# Fitting a helical minibinder to the strands of chromophore lyase CpcS/CpeS

The chemical problem at this site on Gracilaria chromophore lyase CpcS/CpeS was a mixed surface. Its strands interleaved greasy side chains with lysines and with tyrosines, which offer both a ring to pack against and a hydroxyl to hydrogen-bond. A 65-residue minibinder had to cover the nonpolar parts without stranding the polar groups.

Target sequence: MIYKNILNKLEGKWICQKTVYFIRNNQVIYNKQKIEIKQVYNIHTLEKTKSMIYNYQLYNIKDNNKTYYLFLKEDKSEFGELRKITNDEIKYYRFKTYKNNCIKIESIKKNIVYHEYIYLINPNFKVTICLLKKNKNYLATSFVSAIRVSNQL

Starting binder: MKDEFDEKLAKSVKEFVKRLFEFLRKYIKNPDDIVEFAKKIREFAKEDGDPIFFFLAKIFIKEKK

Co-folded model of the target and the binder:
């Protein structure tokens, strides 16, 4: 049930400020974007062994790109599976939710480790921190600060 | 080599915090949001142990002084 508390709270429209640092060459990339996160139902699946499916569509308004986030978790498990689905590929991660409205997403492949932390600071403010490491050395860091767009009225 | 990467990591965190403050001043009227973020980072630093959270926590303590 823990995914119900924070995963449901991510829905909405967000103004995002993204900064990417490539540690080895000191390159910095700045990007601002508007995104919409919608819950999506009825994603086709043969995953009959997984309970508790929670699905997002992340839509980047500027790029007209869509990414589907499929969160799969059994009730008593501490970790779940996240699939990020684009037109070209499916990437596999595991995730864990925390009491303080944080989601940790990770992928570990041999000597490459990716961590992503989504912090919902309050209903209208979130921060995402991404870390990419190889052999315990940082290759890149990424930070996203996001403010919810009010649709009142 | 390890010290060089730590310095570059600290630089990326410092730049992020600077840009975060600029972003929040533009879009948020309530300074409590920064305090709440700092609290979450400190608590998470006890759980995860990744150096980036330690650097973040240090910067927020310094900014309060």
């Amino acid at each position: 049930m823990i995914y119900k508390n924070i995963l449901n709270k991510l829905e909405g429209k967000w103004i995002c400020q993204k900064t990417v640092y490539f540690i080895r060459n000191n390159q910095v990339i700045y990007n601002k974007q508007k995104i919409e996160i919608k819950q999506v139902y009825n994603i086709h699946t043969l995953e009959k062994t997984k309970s508790m499916i929670y699905n997002y569509q992340l839509y980047n308004i500027k790029d007209n790109n869509k990414t589907y986030y499929l969160f799969l978790k059994e009730d008593k498990s501490e970790f779940g599976e996240l699939r990020k689905i684009t037109n070209d590929e499916i990437k596999y991660y595991r995730f864990k939710t925390y009491k303080n409205n944080c989601i940790k997403i990770e992928s570990i492949k041999k000597n490459i480790v990716y961590h992503e932390y989504i912090y919902l600071i309050n209903p209208n403010f979130k921060v995402t921190i991404c870390l990419l490491k190889k052999n315990k050395n940082y290759l890149a860091t990424s930070f996203v600060s996001a403010i919810r767009v009010s649709n009142q009225l | 080599m390890k010290d060089e990467f730590d310095e570059k990591l600290a630089k990326s965190v410092k730049e992020f915090v600077k840009r975060l403050f600029e972003f929040l001043r533009k879009y948020i009227k309530n300074p409590d949001d920064i305090v709440e973020f700092a609290k979450k980072i400190r608590e998470f630093a006890k759980e995860d142990g990744d150096p980036i959270f330690f650097f973040l926590a240090k910067i927020f303590i310094k900014e309060k002084k």

Both the structures and the effects of each sequence change were computed, not measured. Every mutant was built on the best design so far, the incumbent, and compared with it. All substitutions were in the binder.

## Polar contacts along helix 2

For the D33→S mutant, predicted affinity held about steady. Like the aspartate, serine hydrogen-bonded to the target's N122 and lay against its F125, so the charge seemed dispensable here. The starting design remained the incumbent.

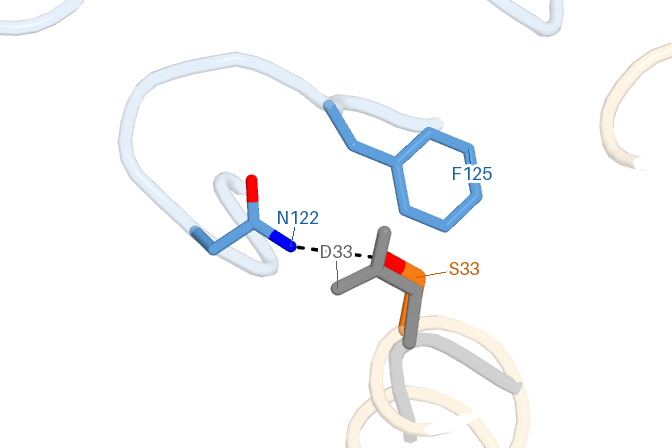
D33→S beside target N122 and F125, with the old side chain gray, the new one orange and target residues blue. Here and below, any dashes link polar atoms that lie close in one sampled model; the discussion ignores those that don't recur across predictions.

The mutant combining D33→W and D48→P roughly preserved modelled binding. Tryptophan still touched the target's F125 but lost the hydrogen bond to N122. Proline gave up D48's salt bridge to target K104 and its hydrogen bond to Y117. The contacts did not explain why this cost so little, and neither substitution was kept.

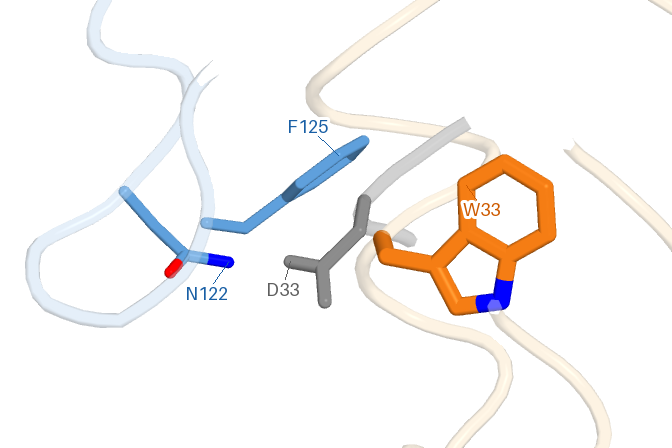
D33→W with target N122 and F125.

## Helix 1 and its partners across the interface

Introducing F23→Y with D50→F gave a large decline in predicted binding, and the binder could no longer be placed reliably. F23 had rested on the target's Q17, S145, A146 and I147, while D50 had paired with its K133 and hydrogen-bonded to Y138. Either the added hydroxyl or the lost carboxylate could have been responsible.

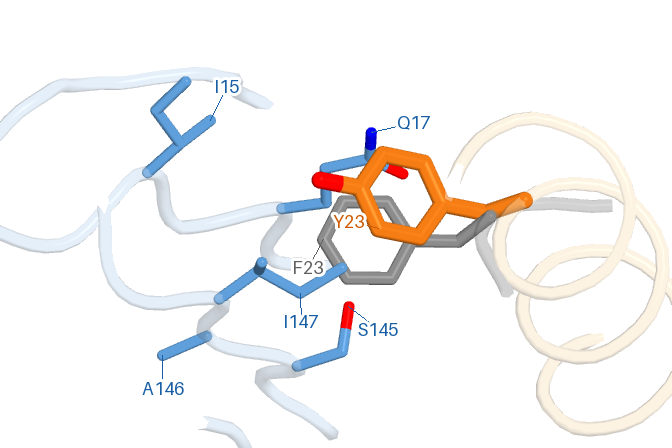
F23→Y among target I15, Q17, S145, A146 and I147.

For F23→N with I41→V, computed affinity declined. Asparagine hydrogen-bonded to the target's Q17 but left S145 through I147 uncovered, and the shorter valine fell away from target Y119. The binder's E15 and R19 lost hydrogen bonds too. One new polar contact apparently could not repay these losses.

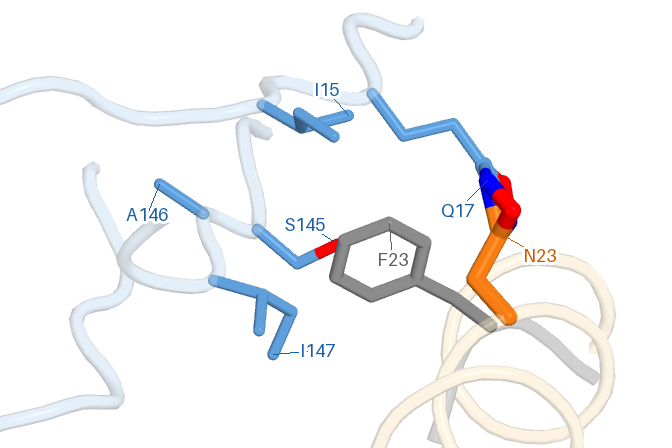
F23→N with target I15, Q17, S145, A146 and I147.

Mutant L20→S enhanced predicted binding and became the incumbent. Leucine had leaned on the target's F125, whereas serine hydrogen-bonded to its S145. Elsewhere, binder L24 reached target I147 and binder D48 bonded to target Y98, while R19 and K40 lost hydrogen bonds. The gain may have reflected this resettling as much as the new hydroxyl.

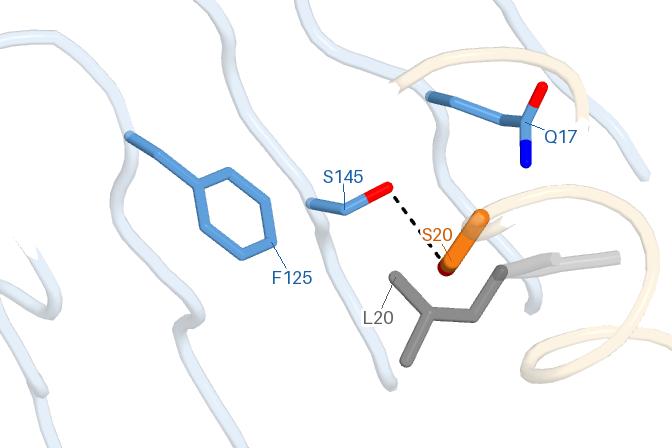
L20→S near target Q17, F125 and S145.

Adding S20→F and F53→L brought an improvement in modelled binding, and both were carried forward. Phenylalanine traded the serine's hydrogen bond for packing against the target's I121, F125 and V127. In helix 3, leucine kept the old ring's contacts with target Y117 and I129 and added L131. Broader hydrophobic coverage was a plausible cause, though the credit could not be divided.

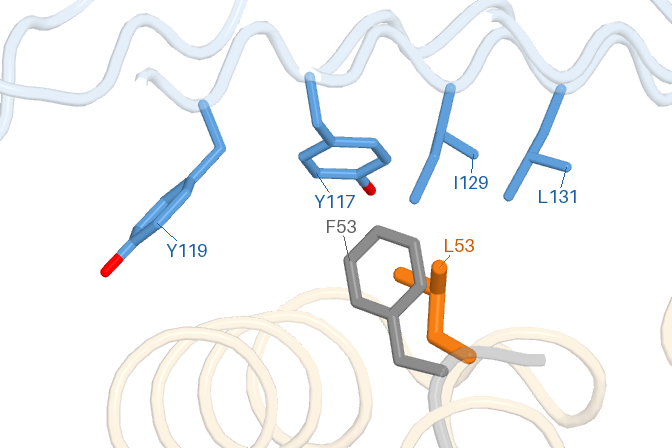
F53→L with target Y117, Y119, I129 and L131.

## Charged positions and the turn into helix 3

For R19→A with D48→S, predicted affinity fell sharply. Alanine touched the target's Q17 instead of Y30, where the arginine had lain. Serine only grazed target Y117, losing D48's hydrogen bond there and its salt bridge to K104. Since an earlier mutant had tolerated proline at 48, the missing salt bridge was not a sufficient explanation.

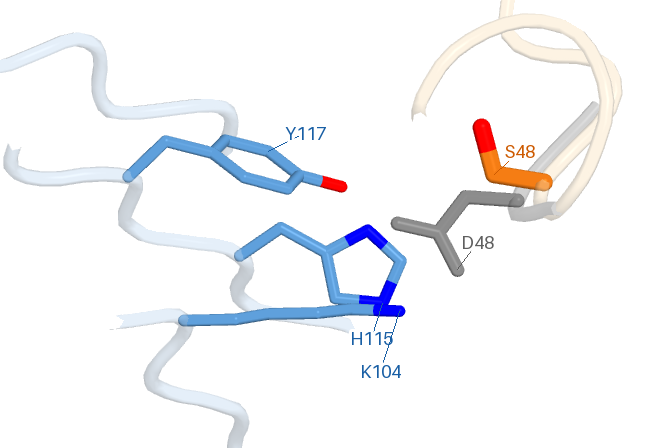
D48→S with target K104, H115 and Y117.

The mutant carrying D50→G and P51→F greatly diminished computed binding, leaving no dependable bound arrangement. Both original residues had sat against the target's Y138, and D50 had also neutralized its K133. Besides removing that charge, the pair moved flexibility into the loop and took a rigid proline from the start of helix 3, which may have unsettled the turn.

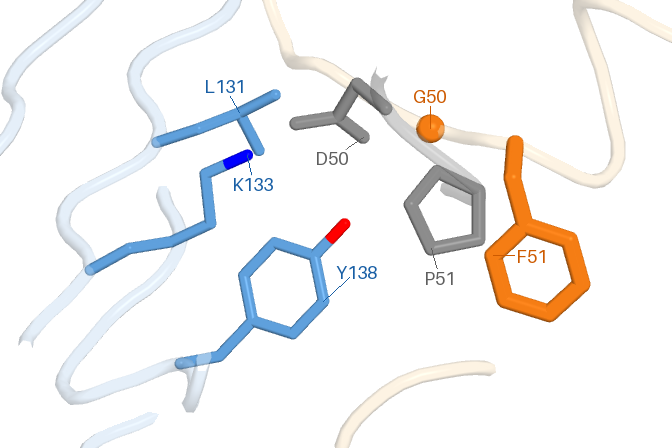
D50→G and P51→F laid onto the earlier design's pose, with target L131, K133 and Y138.

Introducing Y27→A and K40→Y produced no real shift in predicted binding, so the incumbent stayed. Alanine touched the target's F125 where tyrosine had touched I147. At 40, the new ring lay on target Y98 and Y119 just as lysine had, suggesting that either side chain could supply the needed nonpolar surface.

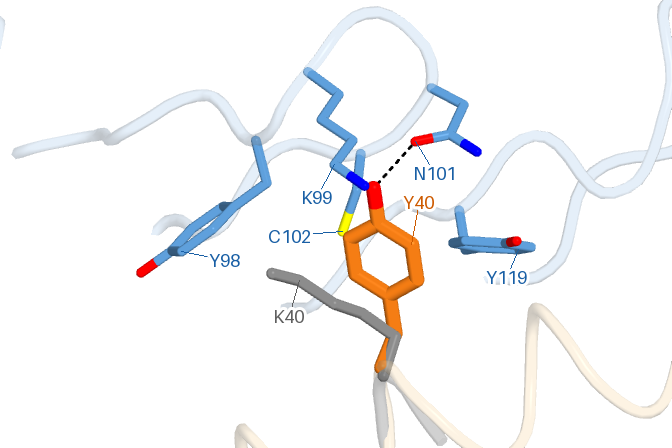
K40→Y with target Y98, K99, N101, C102 and Y119.

For K8→Y with D50→F, modelled affinity dropped steeply, and no reliable complex emerged. K8 had lain along the target's Y21 and N26. Phenylalanine at 50 could replace neither the salt bridge to target K133 nor the hydrogen bond to Y138. D50 was the recurring suspect, although it was never changed alone.

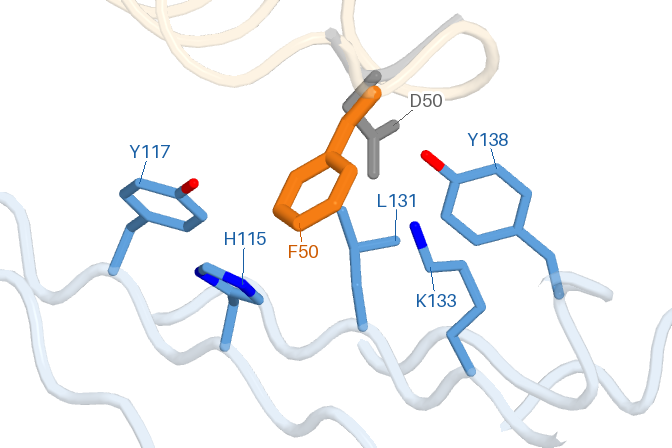
D50→F with target H115, Y117, L131, K133 and Y138.

## Packing across the middle of the sheet

Mutant F37→L plus P51→I strongly diminished predicted binding. Leucine held on to the target's Y119 and V127 but lost I121. Isoleucine made a backbone hydrogen bond to target Y138 in place of proline's packing. Binder K8, L9 and V13 also lost contacts, so the disturbance reached well beyond either substitution.

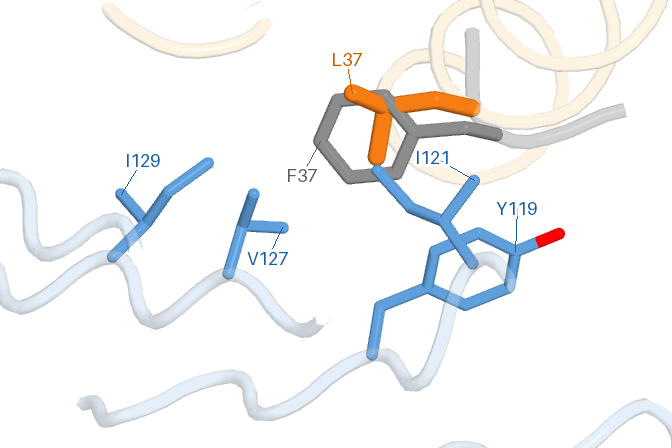
F37→L with target Y119, I121, V127 and I129.

Introducing L9→Y and I41→Y caused a large decline in computed binding. L9 had nestled among the target's Y21, Y138 and T141, but tyrosine met its I23 instead. At 41, a glancing contact with target I129 grew into packing on I129 and Y117. The binder shifted, and its V13 and F16 left target F143, as though the larger rings could not fit the original arrangement.

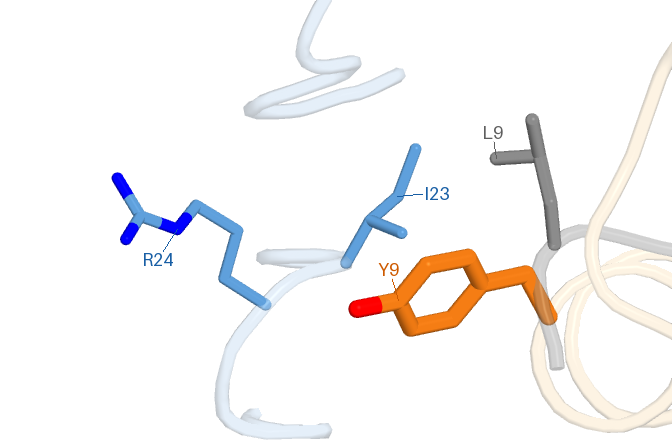
L9→Y with target I23 and R24, the old binder laid onto the new pose.

For D33→W alone, predicted affinity declined. Tryptophan packed against the target's I121, which aspartate had only brushed, and binder R19 and E47 gained hydrogen bonds. These contacts did not explain the decline. The same substitution had been tolerated alongside D48→P in the starting design, so context seemed to matter.

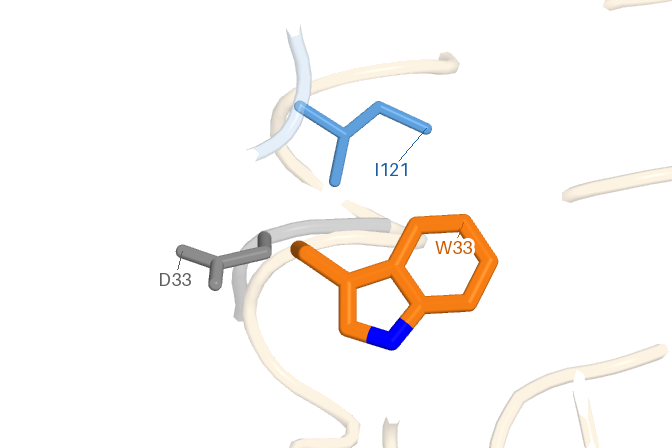
D33→W beside target I121.

The mutant pairing F37→L with I52→V enhanced modelled binding and took over as incumbent. Leucine retained only the target's Y119. Valine let go of target L131 but kept Y138 and F143, including the backbone hydrogen bond to Y138. Meanwhile, binder F16 gained target V144 and S145, and binder F20 moved from F125 to S145. The smaller side chains may have let helix 1 settle against that strand. This also cast suspicion on P51→I in the earlier F37→L mutant.

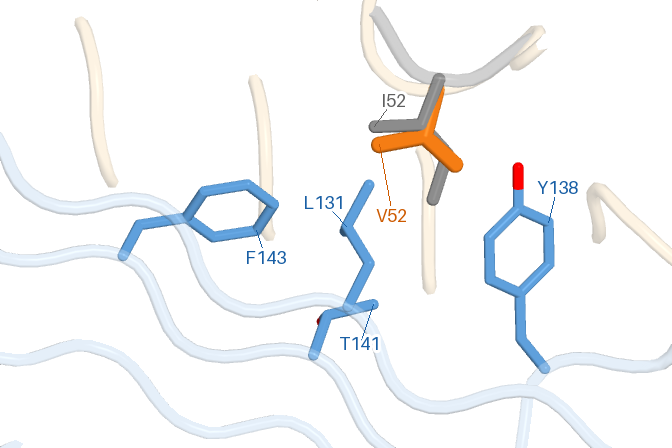
I52→V with target L131, Y138, T141 and F143.

## The tyrosine cluster and the flanks of the site

Introducing K39→N and F44→D left predicted binding about level, and neither was adopted. Position 39 had no lasting target contact either way. F44 had covered the target's Y98, C102, K104 and Y117, while aspartate hydrogen-bonded to Y98 and Y119. Those bonds, with a new salt bridge from binder E43 to target K99, may have offset the lost ring.

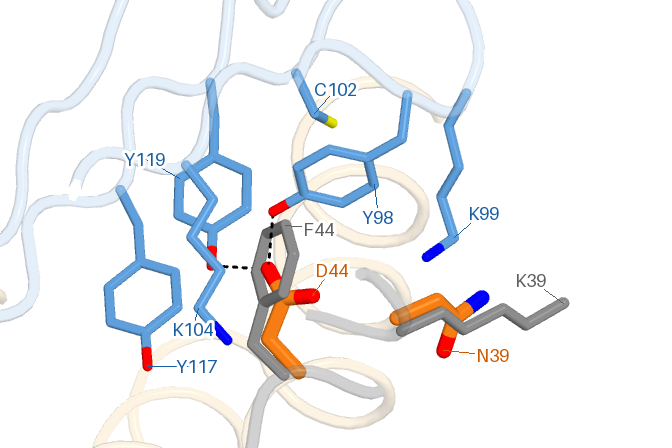
F44→D and K39→N with target Y98, K99, C102, K104, Y117 and Y119.

For E15→K with P51→I, computed affinity fell heavily, and the binder had no trustworthy placement. E15 had made no consistent target contact, whereas P51 had rested on the target's Y138. That again pointed to the proline, although the charge reversal could also have hurt near a lysine-rich target.

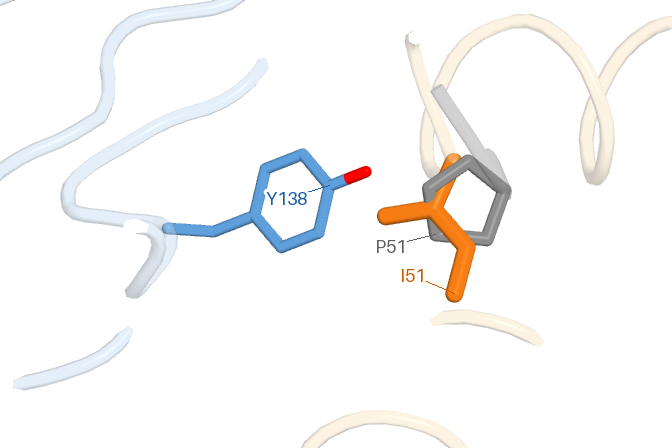
P51→I laid onto the earlier design's pose, beside target Y138.

Mutant D33→S plus F44→D severely diminished predicted binding, and its bound position was uncertain. D33 had been touching the target's I121, and F44 its Y98, C102, K104 and Y117. Each substitution had been tolerated in another setting, and the contacts did not explain the difference. The polar alternative at 44 was apparently fragile.

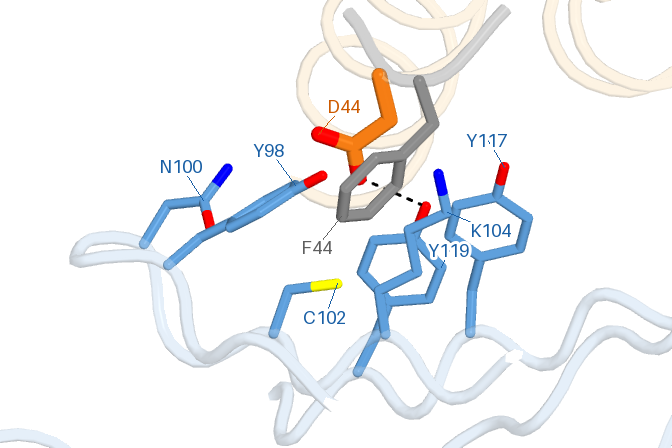
F44→D with target Y98, N100, C102, K104, Y117 and Y119.

Introducing F5→Y and F16→H gave a large decline in modelled binding. F5 had made no stable contact, and tyrosine merely skimmed the target's N137. Histidine abandoned F16's seat on target F143, V144 and S145 for Y21, and binder K8 and L9 lost their hold on that tyrosine. The smaller, more polar ring was the likelier cause, though it was not tested alone.

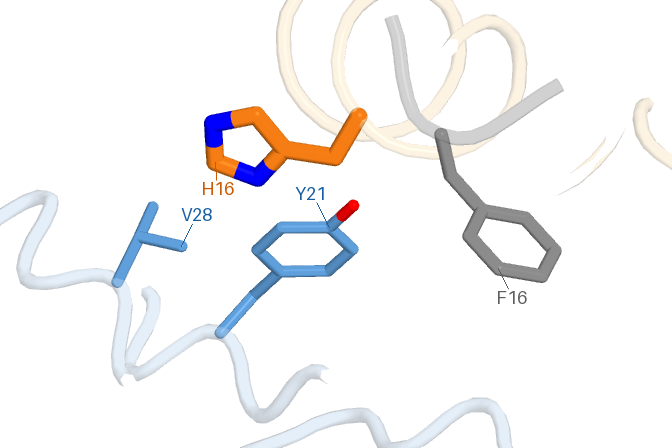
F16→H with target Y21 and V28, the old binder laid onto the new pose.

## What this target wants from a binder

The best design carried L20→F, F37→L, I52→V and F53→L relative to the start. Its predicted binding was far better, and its interface was modelled with confidence.

Final binder: MKDEFDEKLAKSVKEFVKRFFEFLRKYIKNPDDIVELAKKIREFAKEDGDPVLFFLAKIFIKEKK

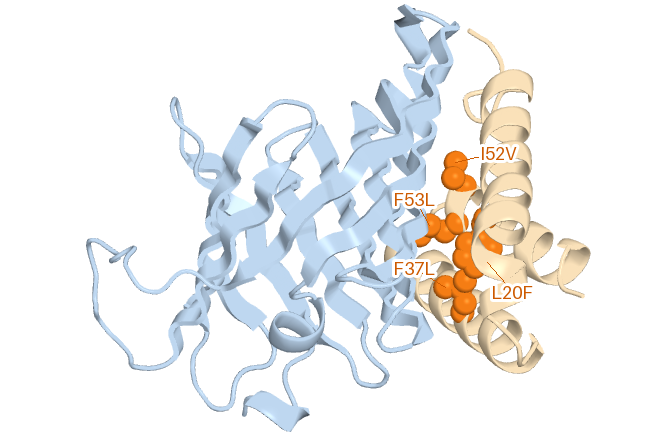
The final complex, with the target pale blue, the binder pale orange and side chains that differ from the start as orange spheres.

The predictions favored a hydrophobic face on helix 1. Binder L9 sat by the target's Y21 and Y138, F16 on F143 through S145, F20 on I121, V127 and S145, and F23 between Q17 and I147. Serine also beat leucine at 20, so that position was not strictly hydrophobic. Across helices 2 and 3, the favored set was medium-sized aliphatics at 37, 41, 52 and 53, with F44 the safer choice against the target's Y98 and Y117.

At the turn, the predictions favored keeping D50, paired with target K133 and Y138, and P51 against Y138. Every mutant that changed either fared far worse, though always with a second substitution. The case for binder D48 opposite target K104 was less consistent, while positions 27, 39 and 40 looked more forgiving.

The changes to avoid, judging mostly from paired substitutions, were more polar replacements for F16 or F23 and bulky rings at 9 and 41. Extra contacts alone did not ensure better predicted binding, and a substitution tolerated in one design could not be assumed safe in the next.